# Substitutions in a nanobody against a DUF1832 protein

The nanobody covers a largely helical surface of a DUF1832 domain-containing protein from Bacillales, where leucine, isoleucine, methionine and phenylalanine side chains lie among charged residues. All structures and effects on binding described here are computed rather than measured.

Target sequence: MANKKMNLSKTGKELLENAINSLDLDRPLVIKIALAKGLAYNGEFEFNTDSTPKWPIPEGIIKNNEYLMFKHIIINNLQKTIEDQEVSTYMLHYLEKGLRVIDSVIKEKNSLEDSRFVIL

Starting nanobody: QVQLQESGGGLVQPGGSLRLSCAASGFTFGLDFMYWVRQAPEKGLEWVSTIFNGDSDTYYKDSVKGRFTVSRDNAKNTLYLQMNSLKPEDAAQYYCAKLYLDGGSGGTVFDSRGQGTQVTVSS

Backbone model:
């Protein structure tokens, strides 16, 4: 089965661009960090991703073995199995969540001291 | 507690090669990001390279692409940086670092636990 593409919300794209610029890191790396941060964060975010325009995330950023690893972590977080066609939807949710986690860290560090690699 | 120990630095002529090692303990390699950063005299920390999952998921500062290769051995909990075609501007103290993921507010960033390893490139 083909997986759906992940399309970032307007806010998600803006947060991604800010994170790339603030951290001075490659876009594919920031996307993966955001996904990992979203999966690791235990709190809840309320955010609206129903927006236009949406921005497609290039395919191939998540390698095949990483896809399986992220899928298993998602299953563990949800405490239920999911179908392969659902994986991209959940990955997008955690990516959007993680971008907000990163943004809060950037804002906190900018108010104290600029130590970008220390906060990664 | 994460512990990191760098080794493998030394003196090399321009164009030479070195292989750095970073022995890690206190965590299991998996969903984590391991970094090489460096600090030259009178400069701040500079990101060099990142590896996430394996040899096919690596990232490099533009100035080292094609010359440096990051890798890891999960069985040995060891991160490596192969440095080829070394230039005087690569001379620095090299550190490994890990993005530590723990629940709560989005994880914790930490420095290496070792003293780093010195790379000197003499012309």
């Amino acid at each position: 089965m083909a997986n759906k593409k992940m399309n970032l919300s307007k806010t998600g794209k803006e947060l991604l661009e800010n994170a790339i610029n603030s951290l001075d890191l490659d876009r594919p790396l920031v996307i993966k960090i955001a996904l990992a941060k979203g999966l690791a964060y235990n709190g809840e975010f309320e955010f609206n991703t129903d927006s236009t325009p949406k921005w497609p995330i290039p395919e191939g950023i998540i390698k095949n073995n990483e896809y399986l690893m992220f899928k298993h972590i998602i299953i563990n977080n949800l405490q239920k199995t999911i179908e392969d066609q659902e994986v991209s939807t959940y990955m997008l949710h955690y990516l959007e969540k993680g971008l907000r986690v990163i943004d809060s860290v950037i804002k906190e560090k900018n108010s104290l001291e600029d130590s970008r690699f220390v906060i990664l | 507690q994460v512990q990191l120990q760098e080794s493998g630095g030394g003196l090399v002529q321009p164009g030479g090669s070195l292989r750095l090692s970073c022995a890690a303990s206190g965590f299991t390699f998996g969903l984590d990001f391991m970094y090489w950063v460096r600090q030259a005299p009178e400069k701040g920390l500079e990101w060099v390279s990142t590896i996430f999952n394996g040899d096919s998921d690596t990232y490099y500062k533009d100035s080292v692409k094609g010359r440096f290769t990051v890798s890891r051995d999960n069985a040995k909990n060891t991160l490596y940086l192969q440095m080829n075609s070394l230039k005087p501007e690569d001379a620095a103290q090299y550190y490994c670092a890990k993005l530590y993921l723990d629940g709560g507010s989005g994880g914790t960033v930490f420095d290496s636990r070792g003293q780093g390893t010195q790379v000197t490139v003499s012309s």

Numbering is sequential along each chain, not by an antibody scheme. Each round alters the working design, the best nanobody so far. Residues belong to the nanobody unless assigned to the target.

## Round 1: Asp57 to Gln and Leu99 to Glu

Computed against the starting design, Asp57 to Gln with Leu99 to Glu is strongly negative for binding. Asp57, in CDR2, forms a salt bridge with target Lys32, while Leu99, in CDR3, rests against target Lys37. The variant cannot be placed reliably. Losing the bridge may contribute, but the two effects are inseparable, and neither substitution is kept.

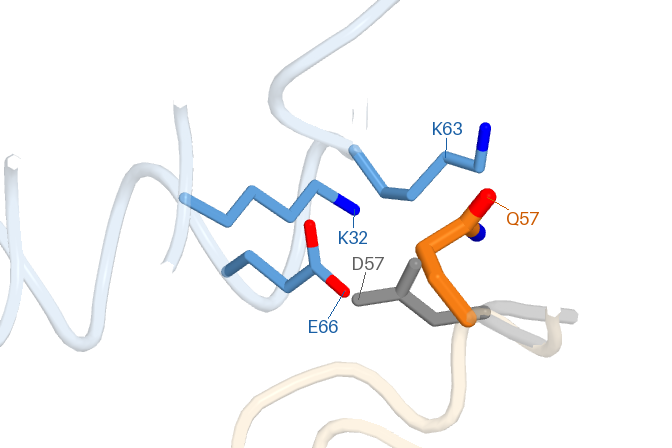
Asp57 to Gln, overlaid on the earlier pose, with the old side chain gray, the new one orange and target Lys32, Lys63 and Glu66 blue. Dashes in these pictures mark polar contacts in a single prediction; a bond that most other predictions lack is treated as absent in the text.

## Round 2: Tyr35 to Phe

When introduced into this binder, Tyr35 to Phe improves predicted binding. This CDR1 ring keeps its contact with target Leu120 and adds target Leu25, while Trp47 and Leu99 gain target Asp26 and Ile33, respectively. Removing the hydroxyl may suit the nonpolar surroundings in this pose. The variant becomes the working design.

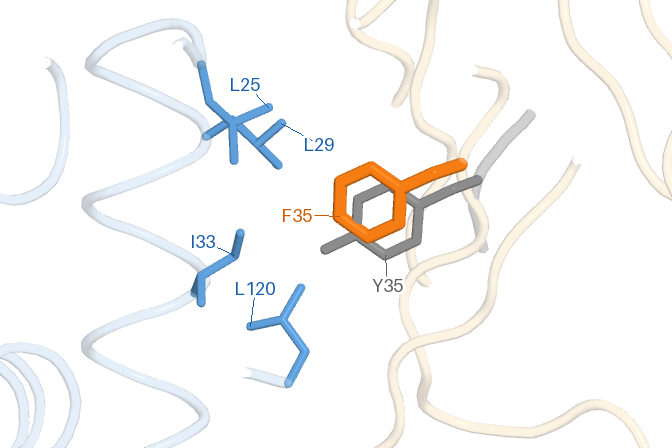
Tyr35 to Phe beside target Leu25, Leu29, Ile33 and Leu120.

## Round 3: Asp32 to Ser and Val109 to Ala

The mutant combining Asp32 to Ser and Val109 to Ala looks like a large step backward in prediction. Asp32, in CDR1, has no stable target contact, whereas Val109, in CDR3, lies against target Ile119 and Leu120. Alanine may be too short to cover them, although no dependable complex emerges to show this. Both substitutions are dropped.

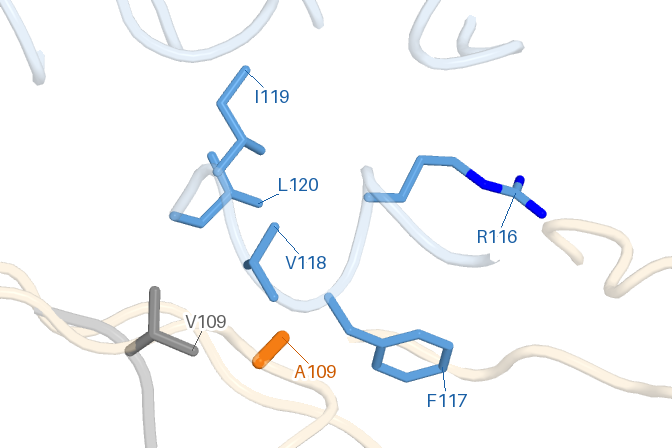
Val109 to Ala, overlaid on the earlier pose, near target Ile119 and Leu120.

## Round 4: Phe29 to Ser

The Phe29 to Ser variant shows reduced predicted binding. Neither side chain steadily touches the target, yet the nanobody shifts: Phe35 loses target Leu25, and Leu99 loses target Ile33 and Leu120. Phe29 may support CDR1 from within, and it stays.

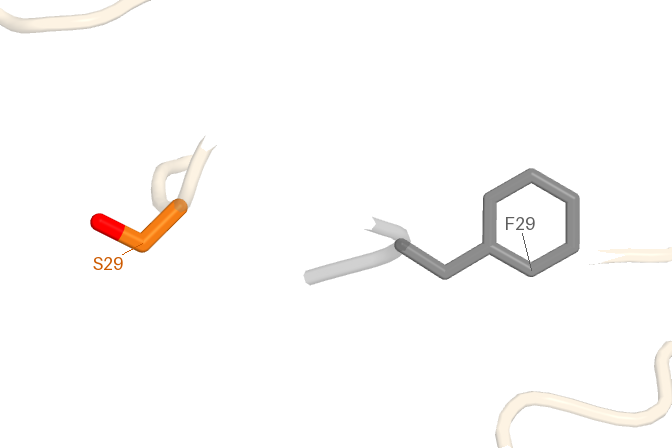
Phe29 to Ser, with the earlier binder overlaid on the new pose.

## Round 5: Leu99 to Met

Modelled binding strength for the Leu99 to Met variant seems about level with the working design. Methionine keeps target Ile33 and trades target Leu120 for Lys37, while Phe35 loses target Leu25. One hydrophobic chain apparently serves as well as the other, and the working design is unchanged.

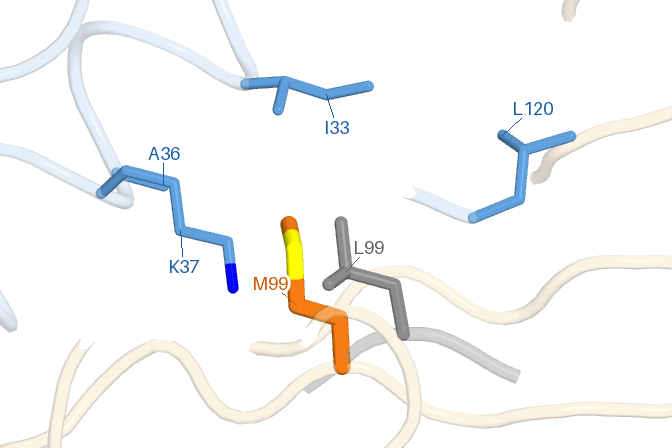
Leu99 to Met among target Ile33, Ala36, Lys37 and Leu120.

## Round 6: Leu31 to Phe, Leu99 to Met and Thr108 to Ser

Computed against the working design, the combination of Leu31 to Phe, Leu99 to Met and Thr108 to Ser is positive for binding. In CDR1, Leu31 touches only target Met69, whereas Phe31 spans target Met69, Phe70 and Ile73. Met99 retains target Ile33, and Ser108, in CDR3, grazes the target's C-terminal residues. Broader hydrophobic coverage by the ring is a plausible explanation, though not one tested alone. All three substitutions carry forward.

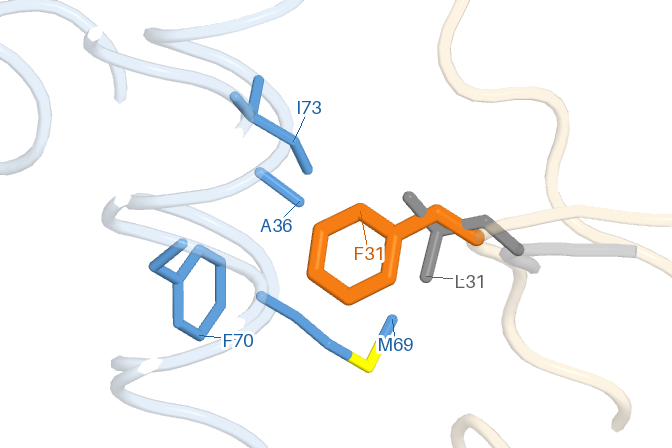
Leu31 to Phe beside target Met69, Phe70 and Ile73.

## Round 7: Asp32 to Ser

Introduced alone, Asp32 to Ser impairs predicted binding. Neither residue holds a target contact, so the effect appears indirect. Phe31 loses target Phe70 and Ile73, and Phe33 exchanges target Leu29 for Phe70, suggesting that CDR1 settles differently. The substitution is set aside.

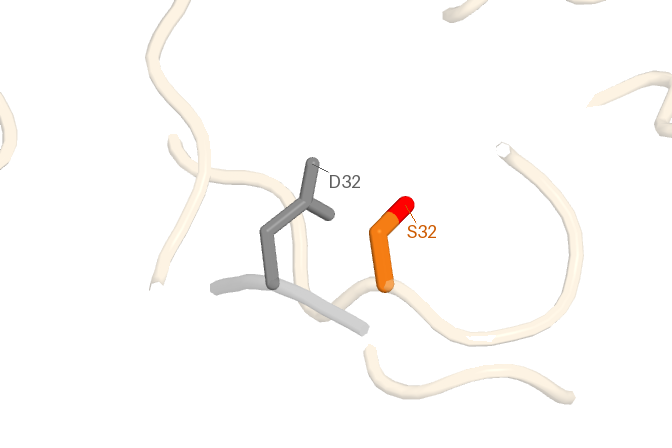
Asp32 to Ser in the nanobody.

## Round 8: Tyr59 to Pro, Gly107 to Tyr and Ser108 to Tyr

The mutant carrying Tyr59 to Pro, Gly107 to Tyr and Ser108 to Tyr looks far poorer in prediction and is discarded. Tyr59, in CDR2, contacts target Leu29 and hydrogen-bonds to target Lys32, while the two small CDR3 residues only skim the surface. The variant has no reliable placement. Proline cannot supply that hydrogen bond, and two added rings may crowd the interface edge.

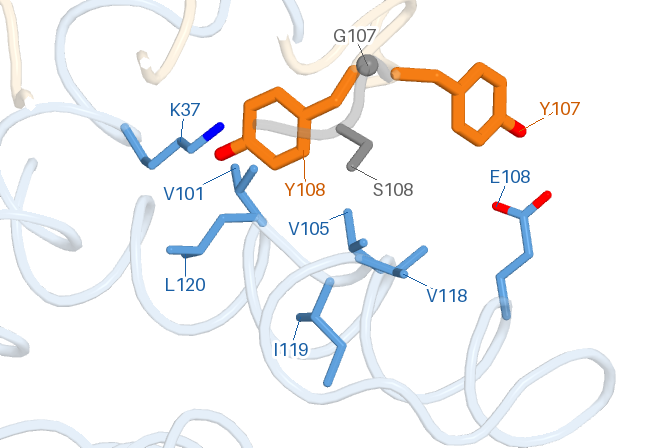
Gly107 to Tyr and Ser108 to Tyr, overlaid on the earlier pose, near target Lys37, Val118 and Leu120.

## Round 9: Phe33 to Met, Leu101 to Ile and Ser108 to Asp

The variant with Phe33 to Met, Leu101 to Ile and Ser108 to Asp shows sharply reduced predicted binding. Phe33 covers target Leu29, Lys32 and Ile33, but methionine reaches only the last. In CDR3, Ile101 keeps target Ala36 and adds target Ile73, while Asp108 makes no lasting contact. Lost aromatic packing is one possible cause, and none of the three is kept.

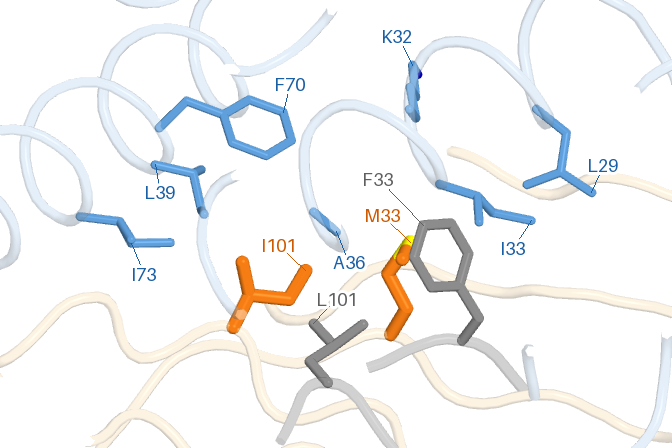
Phe33 to Met and Leu101 to Ile near target Leu29, Lys32, Ile33, Ala36 and Ile73.

## Round 10: Leu101 to Asp, Ser105 to Gly and Phe110 to Tyr

With Leu101 to Asp, Ser105 to Gly and Phe110 to Tyr, all in CDR3, expected binding strength seems roughly unchanged. Position 101 gives up target Ala36 for target Ala40 and a salt bridge with target Lys37. Position 105 remains peripheral, and Tyr110 only brushes target Phe117, against which Phe110 packs. Gains and losses may cancel, and the working design stands.

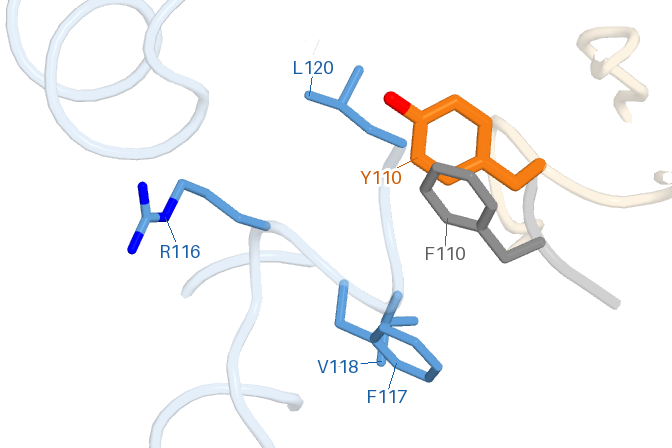
Phe110 to Tyr beside target Arg116, Phe117 and Leu120.

## Round 11: Asp57 to Thr and Val109 to Leu

The computed effect of Asp57 to Thr with Val109 to Leu is strongly negative for binding. Threonine forfeits salt bridges to target Lys32 and Lys63. The pose changes, position 109 moves from target Leu120 to target Lys37, Val105 and Ile119, and Phe110 leaves target Phe117. Lost charge, added bulk or both could be responsible, and the pair is rejected.

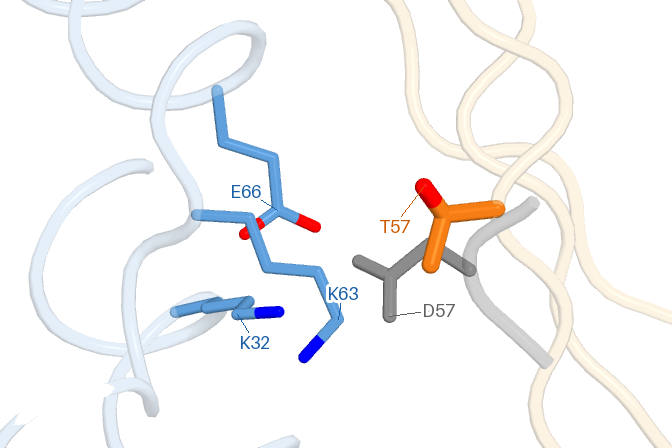
Asp57 to Thr near target Lys32, Lys63 and Glu66.

## Round 12: Phe31 to Val, Asp57 to Lys and Phe110 to Leu

Introduced together, Phe31 to Val, Asp57 to Lys and Phe110 to Leu severely impair predicted binding, leaving no trustworthy pose. They remove the rings that meet target Met69, Phe70, Ile73 and Phe117, and put a positive charge where target Lys32 and Lys63 would probably repel it. None is retained.

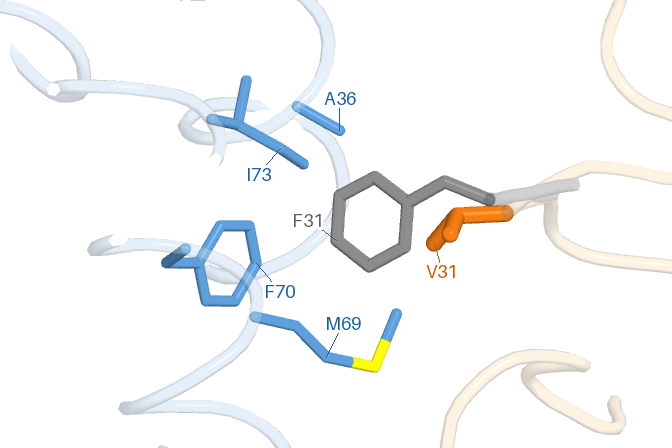
Phe31 to Val, overlaid on the earlier pose, near target Met69, Phe70 and Ile73.

## Round 13: Asp32 to Ser and Phe35 to Tyr

The mutant pairing Asp32 to Ser with Phe35 to Tyr looks like a large predicted improvement and becomes the working design. Ser32 lightly touches target Met69, and Tyr35 keeps target Leu120 but not target Ile33. The nanobody repositions: Phe31 exchanges target Phe70 for His72, and Phe33 moves from target Leu29 and Lys32 onto target Met69 and Phe70.

Serine alone fares worse in round 7, and tyrosine trails phenylalanine in round 2. The benefit therefore seems to depend on their combination in this background, perhaps through the new pose.

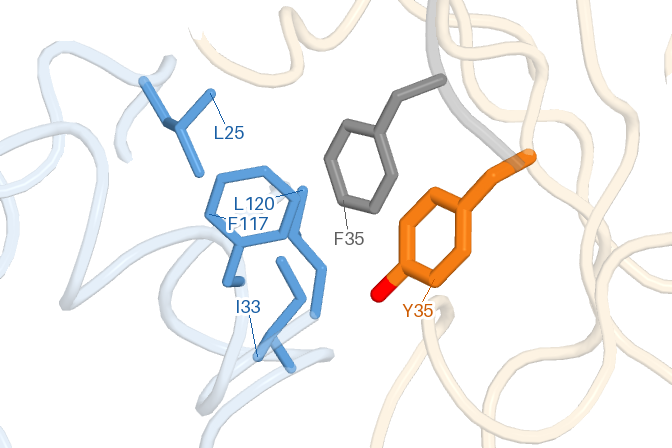
Phe35 to Tyr among target Leu25, Ile33, Phe117 and Leu120.

## Round 14: Tyr59 to Trp

The Tyr59 to Trp variant shows greatly reduced predicted binding, and its placement is uncertain. Tyr59 lies against target Pro28, Leu29 and Lys32 and hydrogen-bonds to that lysine. Tryptophan is larger and lacks the hydroxyl, so aromatic character alone appears insufficient. Tyrosine stays.

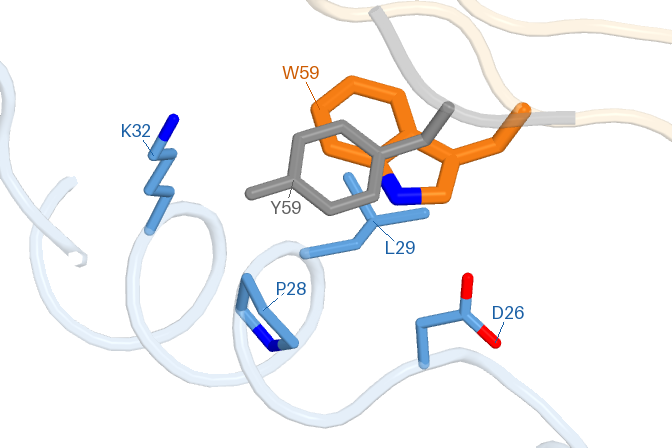
Tyr59 to Trp beside target Pro28, Leu29 and Lys32.

## Round 15: Ser108 to Trp

Modelled binding strength for the Ser108 to Trp variant seems far lower than for the working design. Serine makes only glancing contact with target Phe117, Val118 and Leu120, yet tryptophan leaves no convincing complex. The large ring may crowd the interface or distort CDR3, and serine is kept.

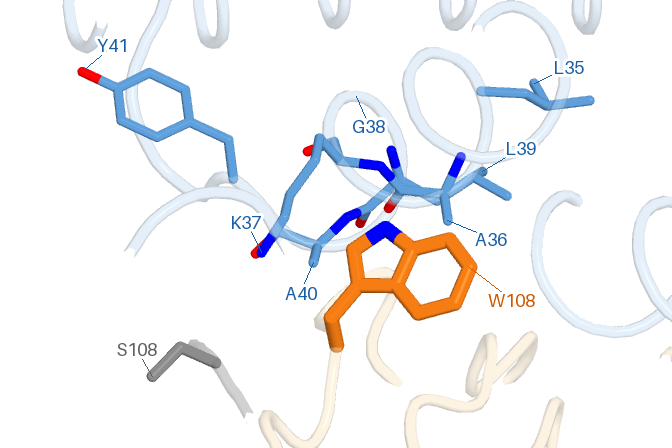
Ser108 to Trp, overlaid on the earlier pose, near target Ala36, Lys37 and Ala40.

## Round 16: Asp57 to His, Leu101 to Asp and Asp102 to Leu

Computed against the working design, the set of Asp57 to His, Leu101 to Asp and Asp102 to Leu is strongly negative for binding and is not adopted. It removes the charge paired with target Lys32 and the leucine contacting target Ala36, Met69 and Ile73. Asp102 merely grazes target Leu39 and Ala40. Either of the first two losses could matter, but no reliable structure emerges and the effects cannot be separated.

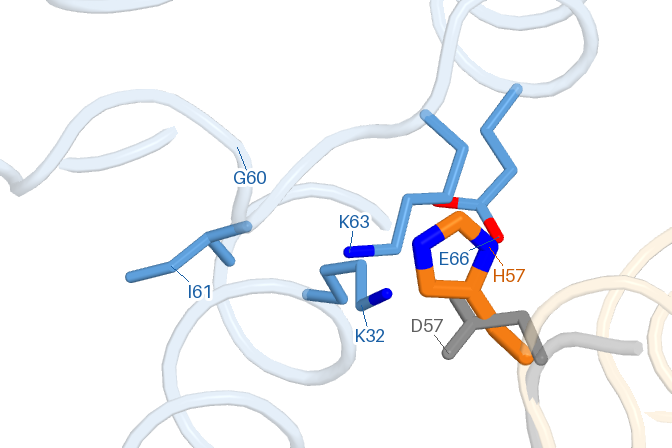
Asp57 to His, overlaid on the earlier pose, near target Lys32, Lys63 and Glu66.

## The final design and the target's preferences

The best design comes from round 13 and is predicted to bind far better than the start. It carries Leu31 to Phe, Asp32 to Ser, Leu99 to Met and Thr108 to Ser, with Tyr35 restored.

Final nanobody: QVQLQESGGGLVQPGGSLRLSCAASGFTFGFSFMYWVRQAPEKGLEWVSTIFNGDSDTYYKDSVKGRFTVSRDNAKNTLYLQMNSLKPEDAAQYYCAKMYLDGGSGGSVFDSRGQGTQVTVSS

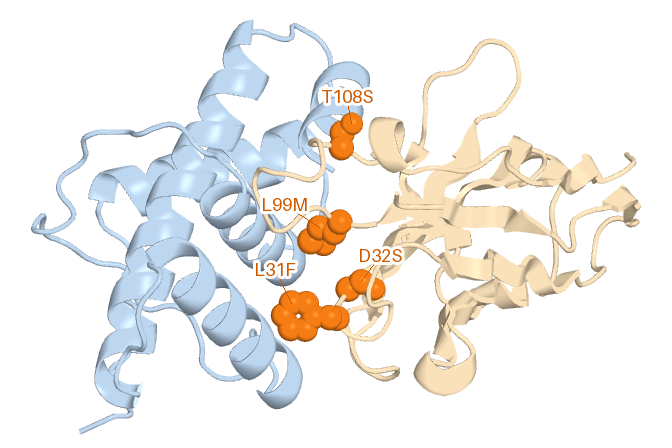
The final complex, with the target pale blue, the binder pale orange and side chains that differ from the start as orange spheres.

The predictions favor aromatic residues at positions 31 and 33, over the target's hydrophobic patch of Met69, Phe70 and Ile73. At target Lys32 they favor the negative charge of Asp57 and the ring and hydroxyl of Tyr59. Trp47 and Phe52 cover target Leu29, and Asn53 hydrogen-bonds to target Asn65, although these positions are untested. In CDR3, hydrophobic residues at 99 and 101 meet target Ala36, while Val109 and Phe110 cover target Leu120 and Phe117. Ser32 and Tyr35 are favored as a pair.

The predictions disfavor tryptophan at 59 or 108, and serine in place of Phe29 despite its lack of steady target contact. Every variant that replaces Asp57 also fares far worse, though always alongside other substitutions.